# Fitting a Nanobody to a Greasy, Acid-Edged Groove

The target is a DsrH/TusB family sulfur metabolism protein from Thalassolituus, and the binder is a nanobody. The site poses a mixed problem. A helix offers a broad tryptophan and small nonpolar side chains, flanked by acids. Beside it, an edge strand offers exposed backbone as well as side chains. A binder must cover the greasy surface, answer the charge and follow the strand closely.

All structures and binding outcomes here are calculated, not measured in a laboratory.

Target sequence: MTIHMLFSANQQTLSEASAMLKDKDTLLLVGNGCYLAEQVKHSNSLALSQDMAARGQTNTTIKLISDSEWVELVASSDQVISWLD

Starting binder sequence: QVQLVESGGGLVQAGGSLRLSCAASGFTISRGQVHWYRQAPGKEREWVAAIVRPEGSTHYADSVKGRFTISRDNAKNTVYLQMNSLKPEDTAVYYCNVYRIIRGSLGYDYWGQGTQVTVSA

Numbering runs sequentially along each chain. In the starting model, binder Q33, H35, W47, A50 and V52 cover the target helix around W70, V71, V74 and A75. Binder R53 forms salt bridges with target D51 and D67, while H59 hydrogen-bonds to target S68. The CDR3 loop, including Y99, I101, R103 and L106, lies along target residues 80 to 85 and reaches F7. This is the first working design.

## 1. Position 33

The first variant changes Q to E at position 33, in CDR1. Its predicted grip on the target neither tightens nor loosens, so the working design stays. Q33 touches target W70 and V74; E33 keeps W70 but loses V74. The two side chains are similar in size, which may be why so little changes despite the added charge.

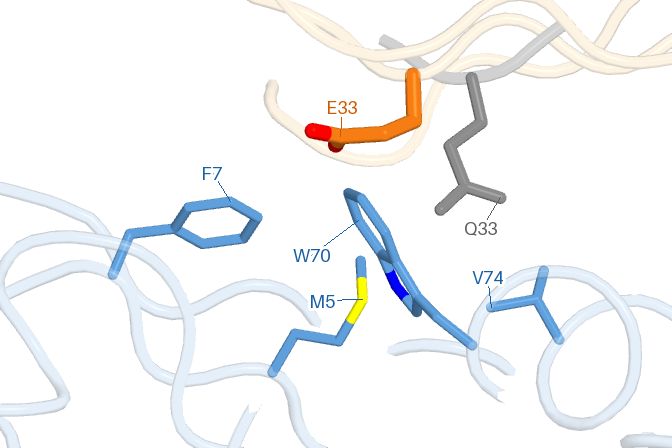
Q to E at position 33, with the old side chain gray, the new one orange and target residues M5, F7, W70 and V74 blue. The close-ups each come from a single predicted structure, whose polar contacts are dashed; the description keeps to bonds found in a majority of the models.

## 2. Positions 52 and 53

This variant combines V to P at position 52 with R to Y at position 53, both in CDR2. Computationally, it binds far less favorably than the working design, which is kept. V52 covers target W70, and R53 pairs with D51 and D67. Y cannot replace that positive charge, a likely part of the loss. The new pose is too uncertain to read contacts from, and the two effects cannot be separated.

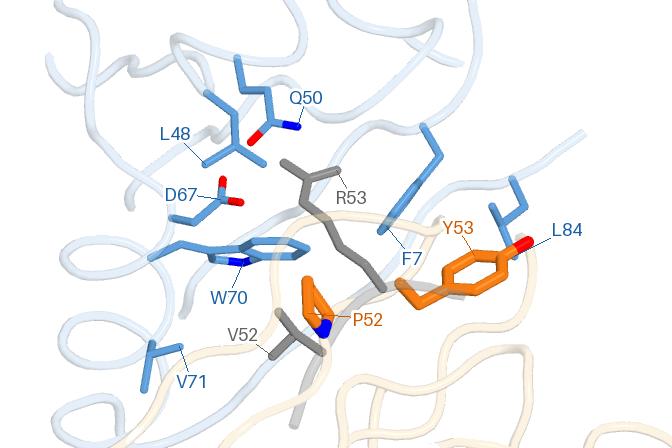
V to P at position 52 and R to Y at position 53, near target residues F7, L48, Q50, D67, W70, V71 and L84.

## 3. Position 102

Here I becomes N at position 102, in CDR3. Relative to the working design, the replacement does not alter the predicted association, and I102 stays. I102 only grazes target S82, and N102 only grazes L84. With so little contact on either side of the change, swapping a greasy side chain for a polar one probably has little to act on.

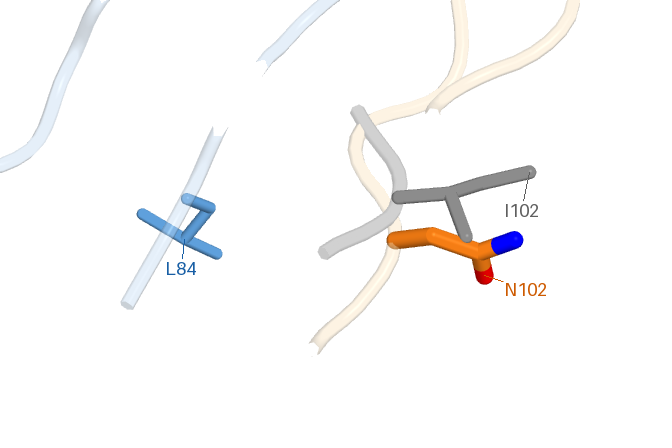
I to N at position 102, near target residue L84.

## 4. Position 105

S gives way to E at position 105, in CDR3. With this replacement, the binder is expected to hold the target just as before, so S105 remains. S105 sits at the margin of target I81 and S82, and E105 comes only loosely near S82. The longer, charged side chain finds no firm partner, consistent with the flat result.

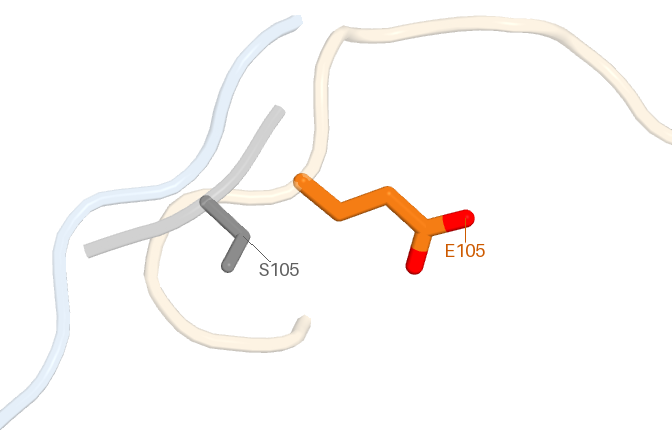
S to E at position 105, with no target residue close enough to be drawn.

## 5. Positions 33 and 59

Two replacements arrive together: Q to V at position 33 in CDR1, and H to N at position 59 in CDR2. With both in place, predicted binding is weaker than for the working design, which is retained. Q33 contacts target W70 and V74; H59 contacts D67 and V71 and hydrogen-bonds to S68. The new pose is not reliable enough to show which of these contacts survive, so neither replacement can be blamed.

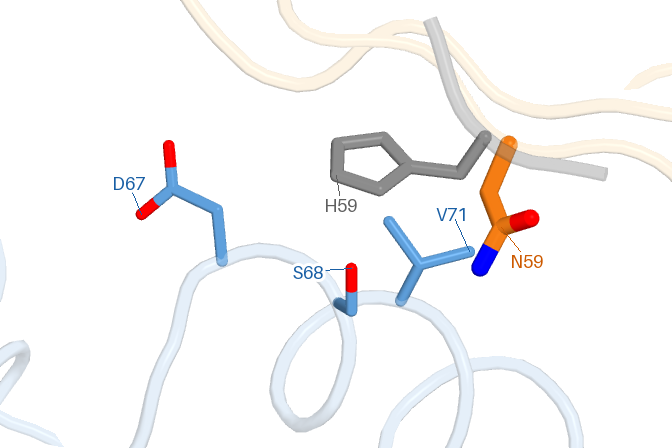
H to N at position 59, near target residues D67, S68 and V71.

## 6. Positions 35 and 59

This variant changes H to I at position 35 in CDR1 and H to L at position 59 in CDR2. Its predicted grip on the target tightens, and it becomes the working design. I35 still packs against target V74, where a nonpolar side chain is a reasonable match. L59 keeps D67 and V71 but gives up the hydrogen bond to S68. Elsewhere, binder W47 gains contact and a hydrogen bond with E72, while Y99 trades V74 for M5. The pair shares the credit.

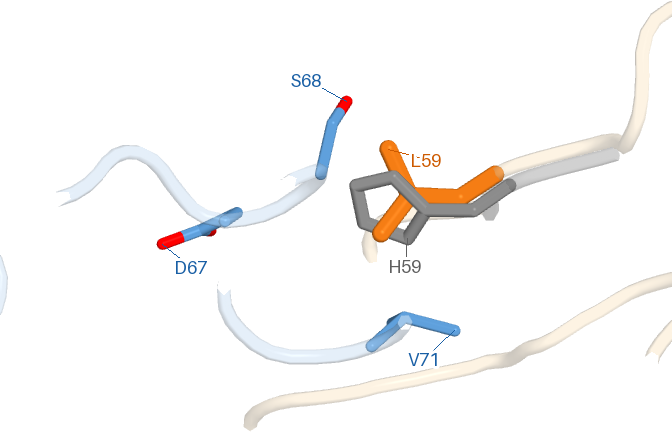
H to L at position 59, near target residues D67, S68 and V71.

## 7. Positions 105 and 106

In CDR3, S becomes G at position 105 and L becomes P at position 106. Computationally, this variant binds more favorably than the working design and replaces it. P106 keeps the contact that L106 makes with target W83. G105 loses a backbone hydrogen bond to L84, and binder Y99 loses M5. The listed contacts therefore do not explain the gain, and the two replacements cannot be judged apart.

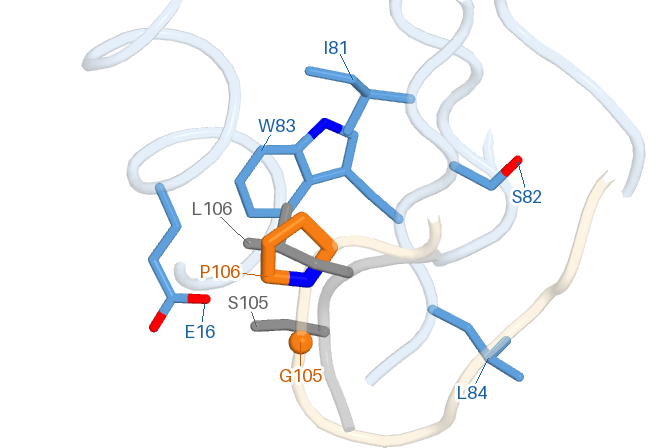
S to G at position 105 and L to P at position 106, near target residues E16, I81, S82, W83 and L84.

## 8. Positions 105 and 109

The next variant carries G to T at position 105 and D to W at position 109, both in CDR3. Relative to the working design, it greatly weakens the predicted association, so neither is kept. W109 gains packing on target V74 and V80, where D109 had only marginal contact. Yet I101 loses F7, and G104 loses its backbone hydrogen bond to L84. Added bulk may disturb the loop more than the new contacts repay.

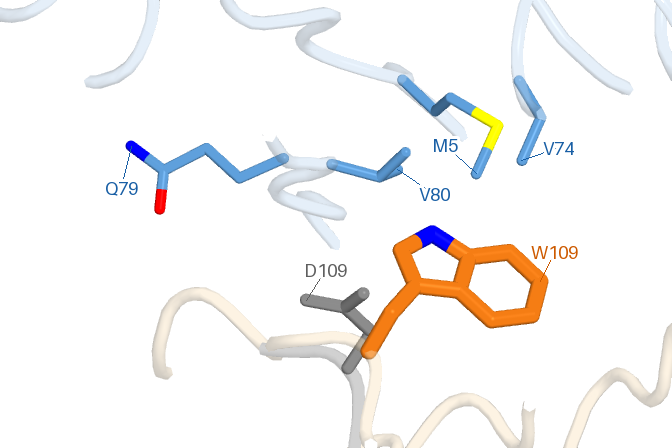
D to W at position 109, near target residues M5, V74, Q79 and V80.

## 9. Positions 102 and 108

I to T at position 102 is paired with Y to N at position 108, again in CDR3. With these replacements, the binder may well hold the target less avidly, by prediction; the working design stands. Position 102 remains marginal, but Y108 packs on target I81 and N108 finds no steady partner. N lacks the aromatic surface of Y, a plausible contributor. P106 also loses W83, and backbone hydrogen bonds from G104 to L84 and G107 to S82 disappear.

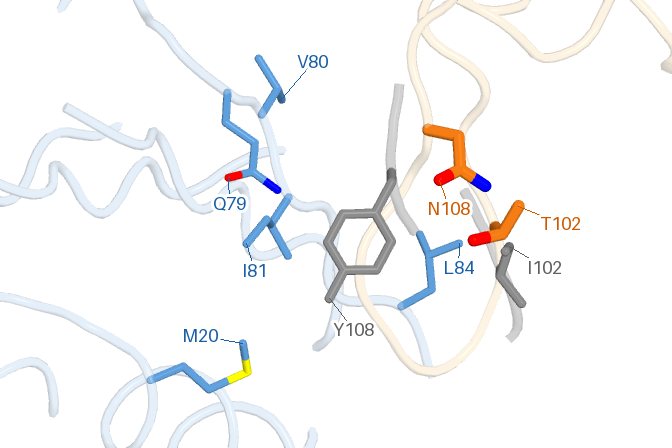
I to T at position 102 and Y to N at position 108, near target residues M20, Q79, V80, I81 and L84.

## 10. Positions 100 and 106

Now R becomes Q at position 100 and P becomes F at position 106, both in CDR3. With both in place, predicted binding is far weaker than for the working design, which is unchanged. P106 packs on target W83; the larger F106 merely nears Q79. R100 has only slight contact with S82, and Q100 has none that lasts. I101 gains S82 and R103 gains a hydrogen bond to the D85 backbone, but Y108 loses I81, and G104 and G107 lose their backbone bonds. The loop appears to shift as a whole.

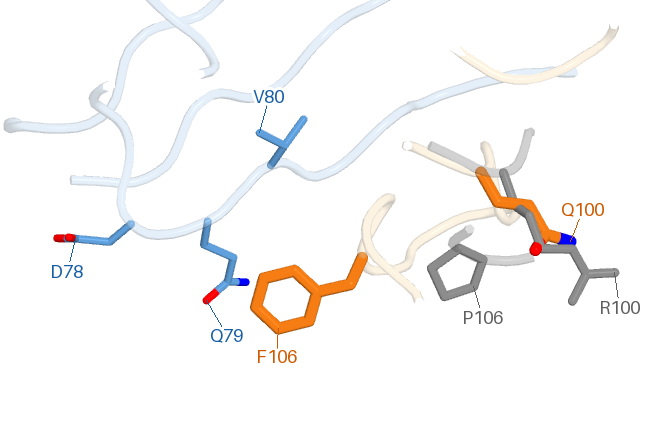
R to Q at position 100 and P to F at position 106, with the old binder laid onto the new pose near target residues D78, Q79 and V80.

## 11. Positions 52, 59 and 109

Three replacements come together: V to I at position 52 and L to H at position 59, in CDR2, and D to S at position 109, in CDR3. The variant's predicted grip tightens, and all three enter the working design. I52 touches target D67 and V71 as well as W70, consistent with its extra nonpolar bulk. H59 contacts D67 and V71, while S109 stays near V80 without a firm hold. The gain belongs to the set.

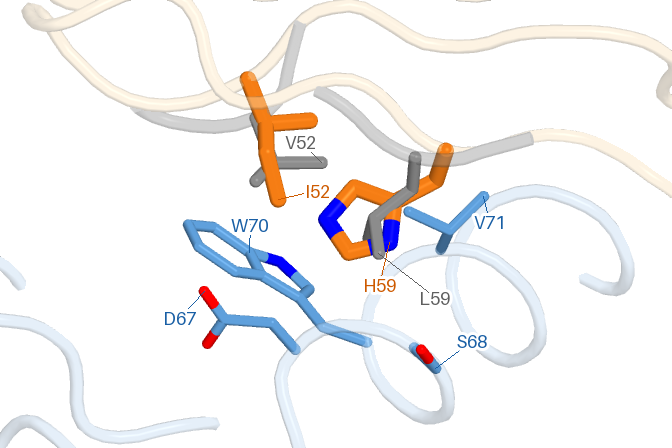
V to I at position 52 and L to H at position 59, near target residues D67, S68, W70 and V71.

## 12. Position 106

This variant changes only P to I at position 106, in CDR3. Computationally, it binds far less favorably than the working design, so P106 stays. I106 packs on target I81 instead of W83. Backbone hydrogen bonds from R100 to S82 and from G104 to L84 also vanish. Being nonpolar is evidently not enough here; P's more rigid backbone may help hold the loop.

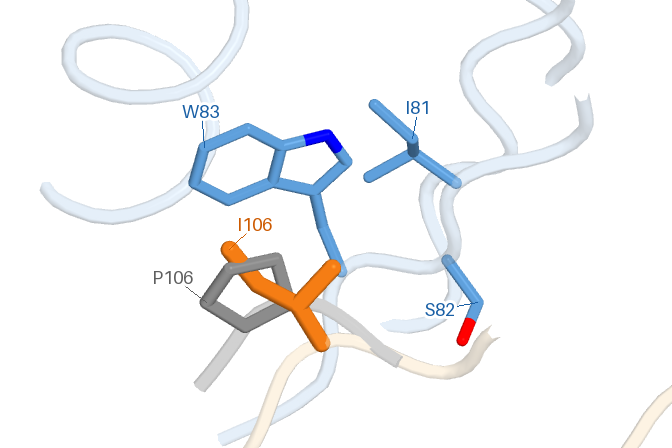
P to I at position 106, near target residues I81, S82 and W83.

## 13. Positions 104 and 107

Two CDR3 glycines change: G to W at position 104 and G to D at position 107. Relative to the working design, the pair greatly weakens the predicted association and is set aside. G104 and G107 make backbone hydrogen bonds to target L84 and S82. W104 only skims L84, while D107 still hydrogen-bonds to S82. R100 loses its own backbone bond to S82. Side chains where there were none may crowd this close backbone pairing.

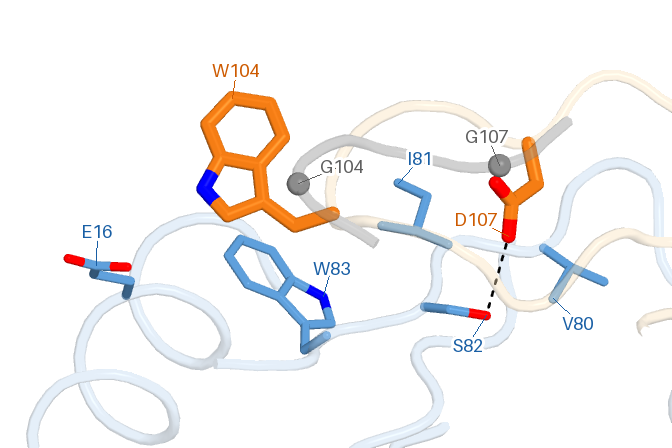
G to W at position 104 and G to D at position 107, with the old binder laid onto the new pose near target residues E16, V80, I81, S82 and W83.

## 14. Position 107

G to L at position 107 is tested alone. With it, the binder may well hold the target much less avidly, by prediction, and G107 is retained. L107 packs on target V80 but loses the backbone hydrogen bond to S82. Bonds from W47 to E72, R100 to S82 and G104 to L84 go too. One new greasy contact probably cannot offset so many lost polar ones.

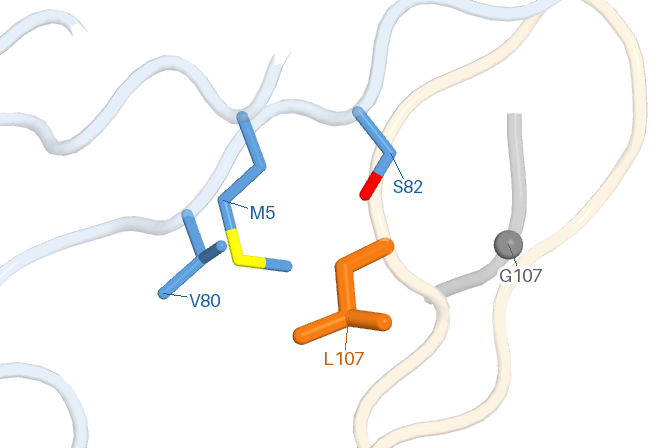
G to L at position 107, with the old binder laid onto the new pose near target residues M5, V80 and S82.

## 15. Positions 52, 99 and 107

This variant joins I to V at position 52 in CDR2 with Y to F at position 99 and G to Y at position 107 in CDR3. With all three in place, predicted binding is weaker than for the working design, which remains. V52 keeps target W70 but loses D67 and V71. F99 touches M5, W70, V74 and V80, more than Y99 does, and Y107 preserves the backbone bond to S82. However, I101 loses F7 and L84, and G104 loses its bond to L84. No single culprit can be named.

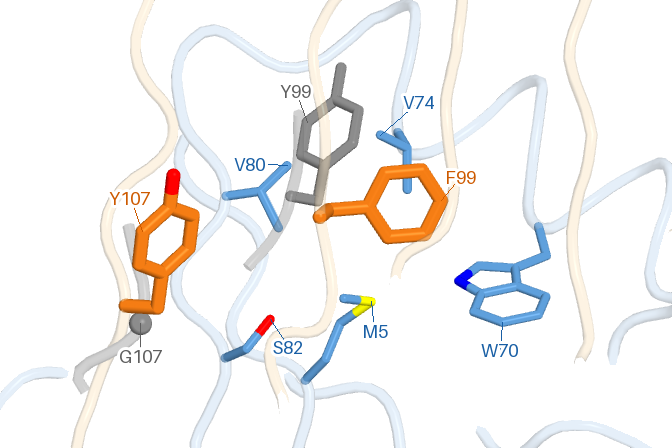
Y to F at position 99 and G to Y at position 107, near target residues M5, W70, V74, V80 and S82.

## 16. Positions 101 and 104

In CDR3, I becomes L at position 101 and G becomes A at position 104. The variant's predicted grip loosens, so both original residues stay. I101 packs on target F7 and L84, whereas L101 only brushes L84. A104 loses the backbone hydrogen bond to L84, and R100 loses its bond to S82. I and L are equally greasy, so the difference may lie in shape, though A104 clouds the comparison.

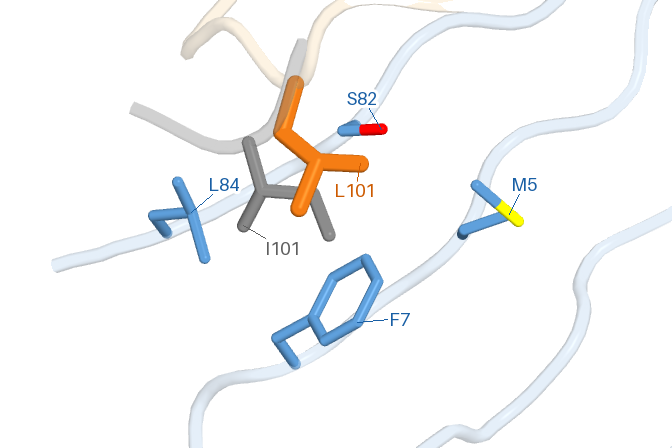
I to L at position 101, near target residues M5, F7, S82 and L84.

## 17. Position 107

Here G becomes S at position 107, with nothing else changed. Computationally, the variant binds less favorably than the working design, and G107 stays. S107 keeps the backbone hydrogen bond to target S82, but R100 loses its backbone bond to the same residue. Even a small side chain seems to carry a cost at this position.

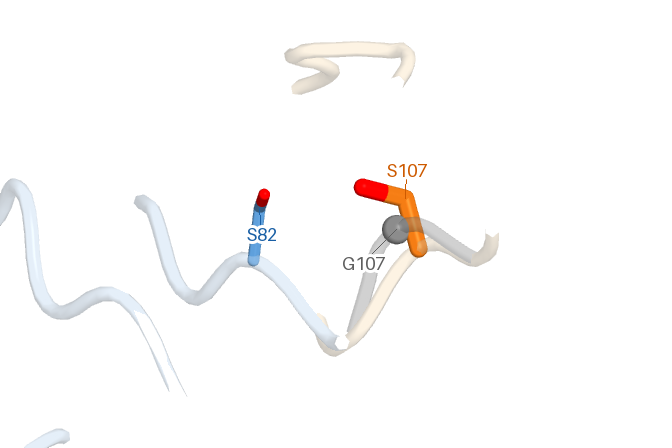
G to S at position 107, near target residue S82.

## 18. Positions 102 and 103

I to V at position 102 accompanies R to A at position 103, both in CDR3. Relative to the working design, the pair weakens the predicted association and is not adopted. Position 102 stays marginal to target L84. R103 packs on D85, while A103 only grazes D85 and L84; losing a positive charge beside an acid is a likely factor. G104 also loses its backbone bond to L84.

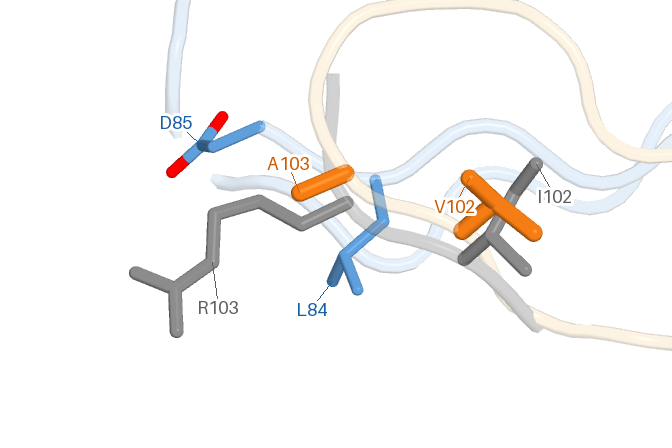
I to V at position 102 and R to A at position 103, near target residues L84 and D85.

## 19. Position 99

Y becomes D at position 99, in CDR3, as a lone replacement. With it, the binder may well hold the target more avidly, by prediction, and D99 enters the working design. Y99 packs on target V74 and V80; D99 contacts M5 and V80 and hydrogen-bonds to S82. G105 gains a backbone bond to L84 and S109 packs on V80, though R100 loses its bond to S82. A compact polar side chain may suit S82 better than a large aromatic one.

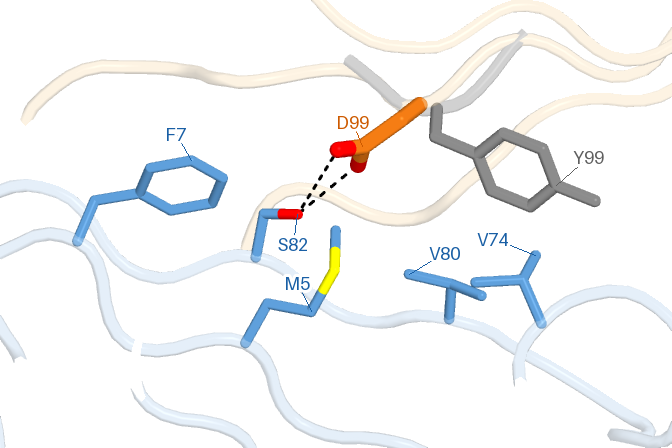
Y to D at position 99, near target residues M5, F7, V74, V80 and S82.

## The resulting design

The best design overall is the one that carries D99. It differs from the start by I35, I52, D99, G105, P106 and S109, and its predicted binding is far stronger than the starting design's.

Final binder sequence: QVQLVESGGGLVQAGGSLRLSCAASGFTISRGQVIWYRQAPGKEREWVAAIIRPEGSTHYADSVKGRFTISRDNAKNTVYLQMNSLKPEDTAVYYCNVDRIIRGGPGYSYWGQGTQVTVSA

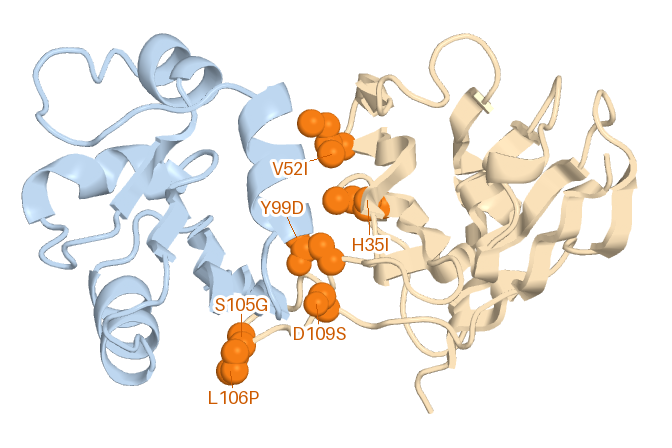
The whole final complex, with the target pale blue, the binder pale orange and side chains that differ from the start shown as orange spheres.

## What this target wants from a binder

Against the target helix, the predictions favor nonpolar side chains at binder positions 35 and 52, where I35 meets V74 and I52 meets D67, W70 and V71. Both arrived in company, so their separate worth is unproven. R53 matches the acids D51 and D67 and is best kept, though its loss was tested only alongside P52. Position 59 is unsettled: both L and H appear in improved variants.

Along the target strand, the clearest advice concerns G107. Every replacement there is predicted to weaken binding, and L and S do so alone. P106 is also favored: I alone is much worse, and F fails in company. D99 improves binding by itself, adding a hydrogen bond to S82. I101, R103, G104 and Y108 look worth preserving, but their replacements were tested only in pairs.

At position 109, S makes side-chain and backbone hydrogen bonds to the V80 backbone in the final model, while bulky W belongs to a much weaker pair. Positions 33 and 102 tolerate at least one polar swap. The broad lesson is to cover the helix with nonpolar surface, answer its acids with positive charge, and avoid bulk that pulls CDR3 off the strand: a new contact helps little if the backbone pairing is lost.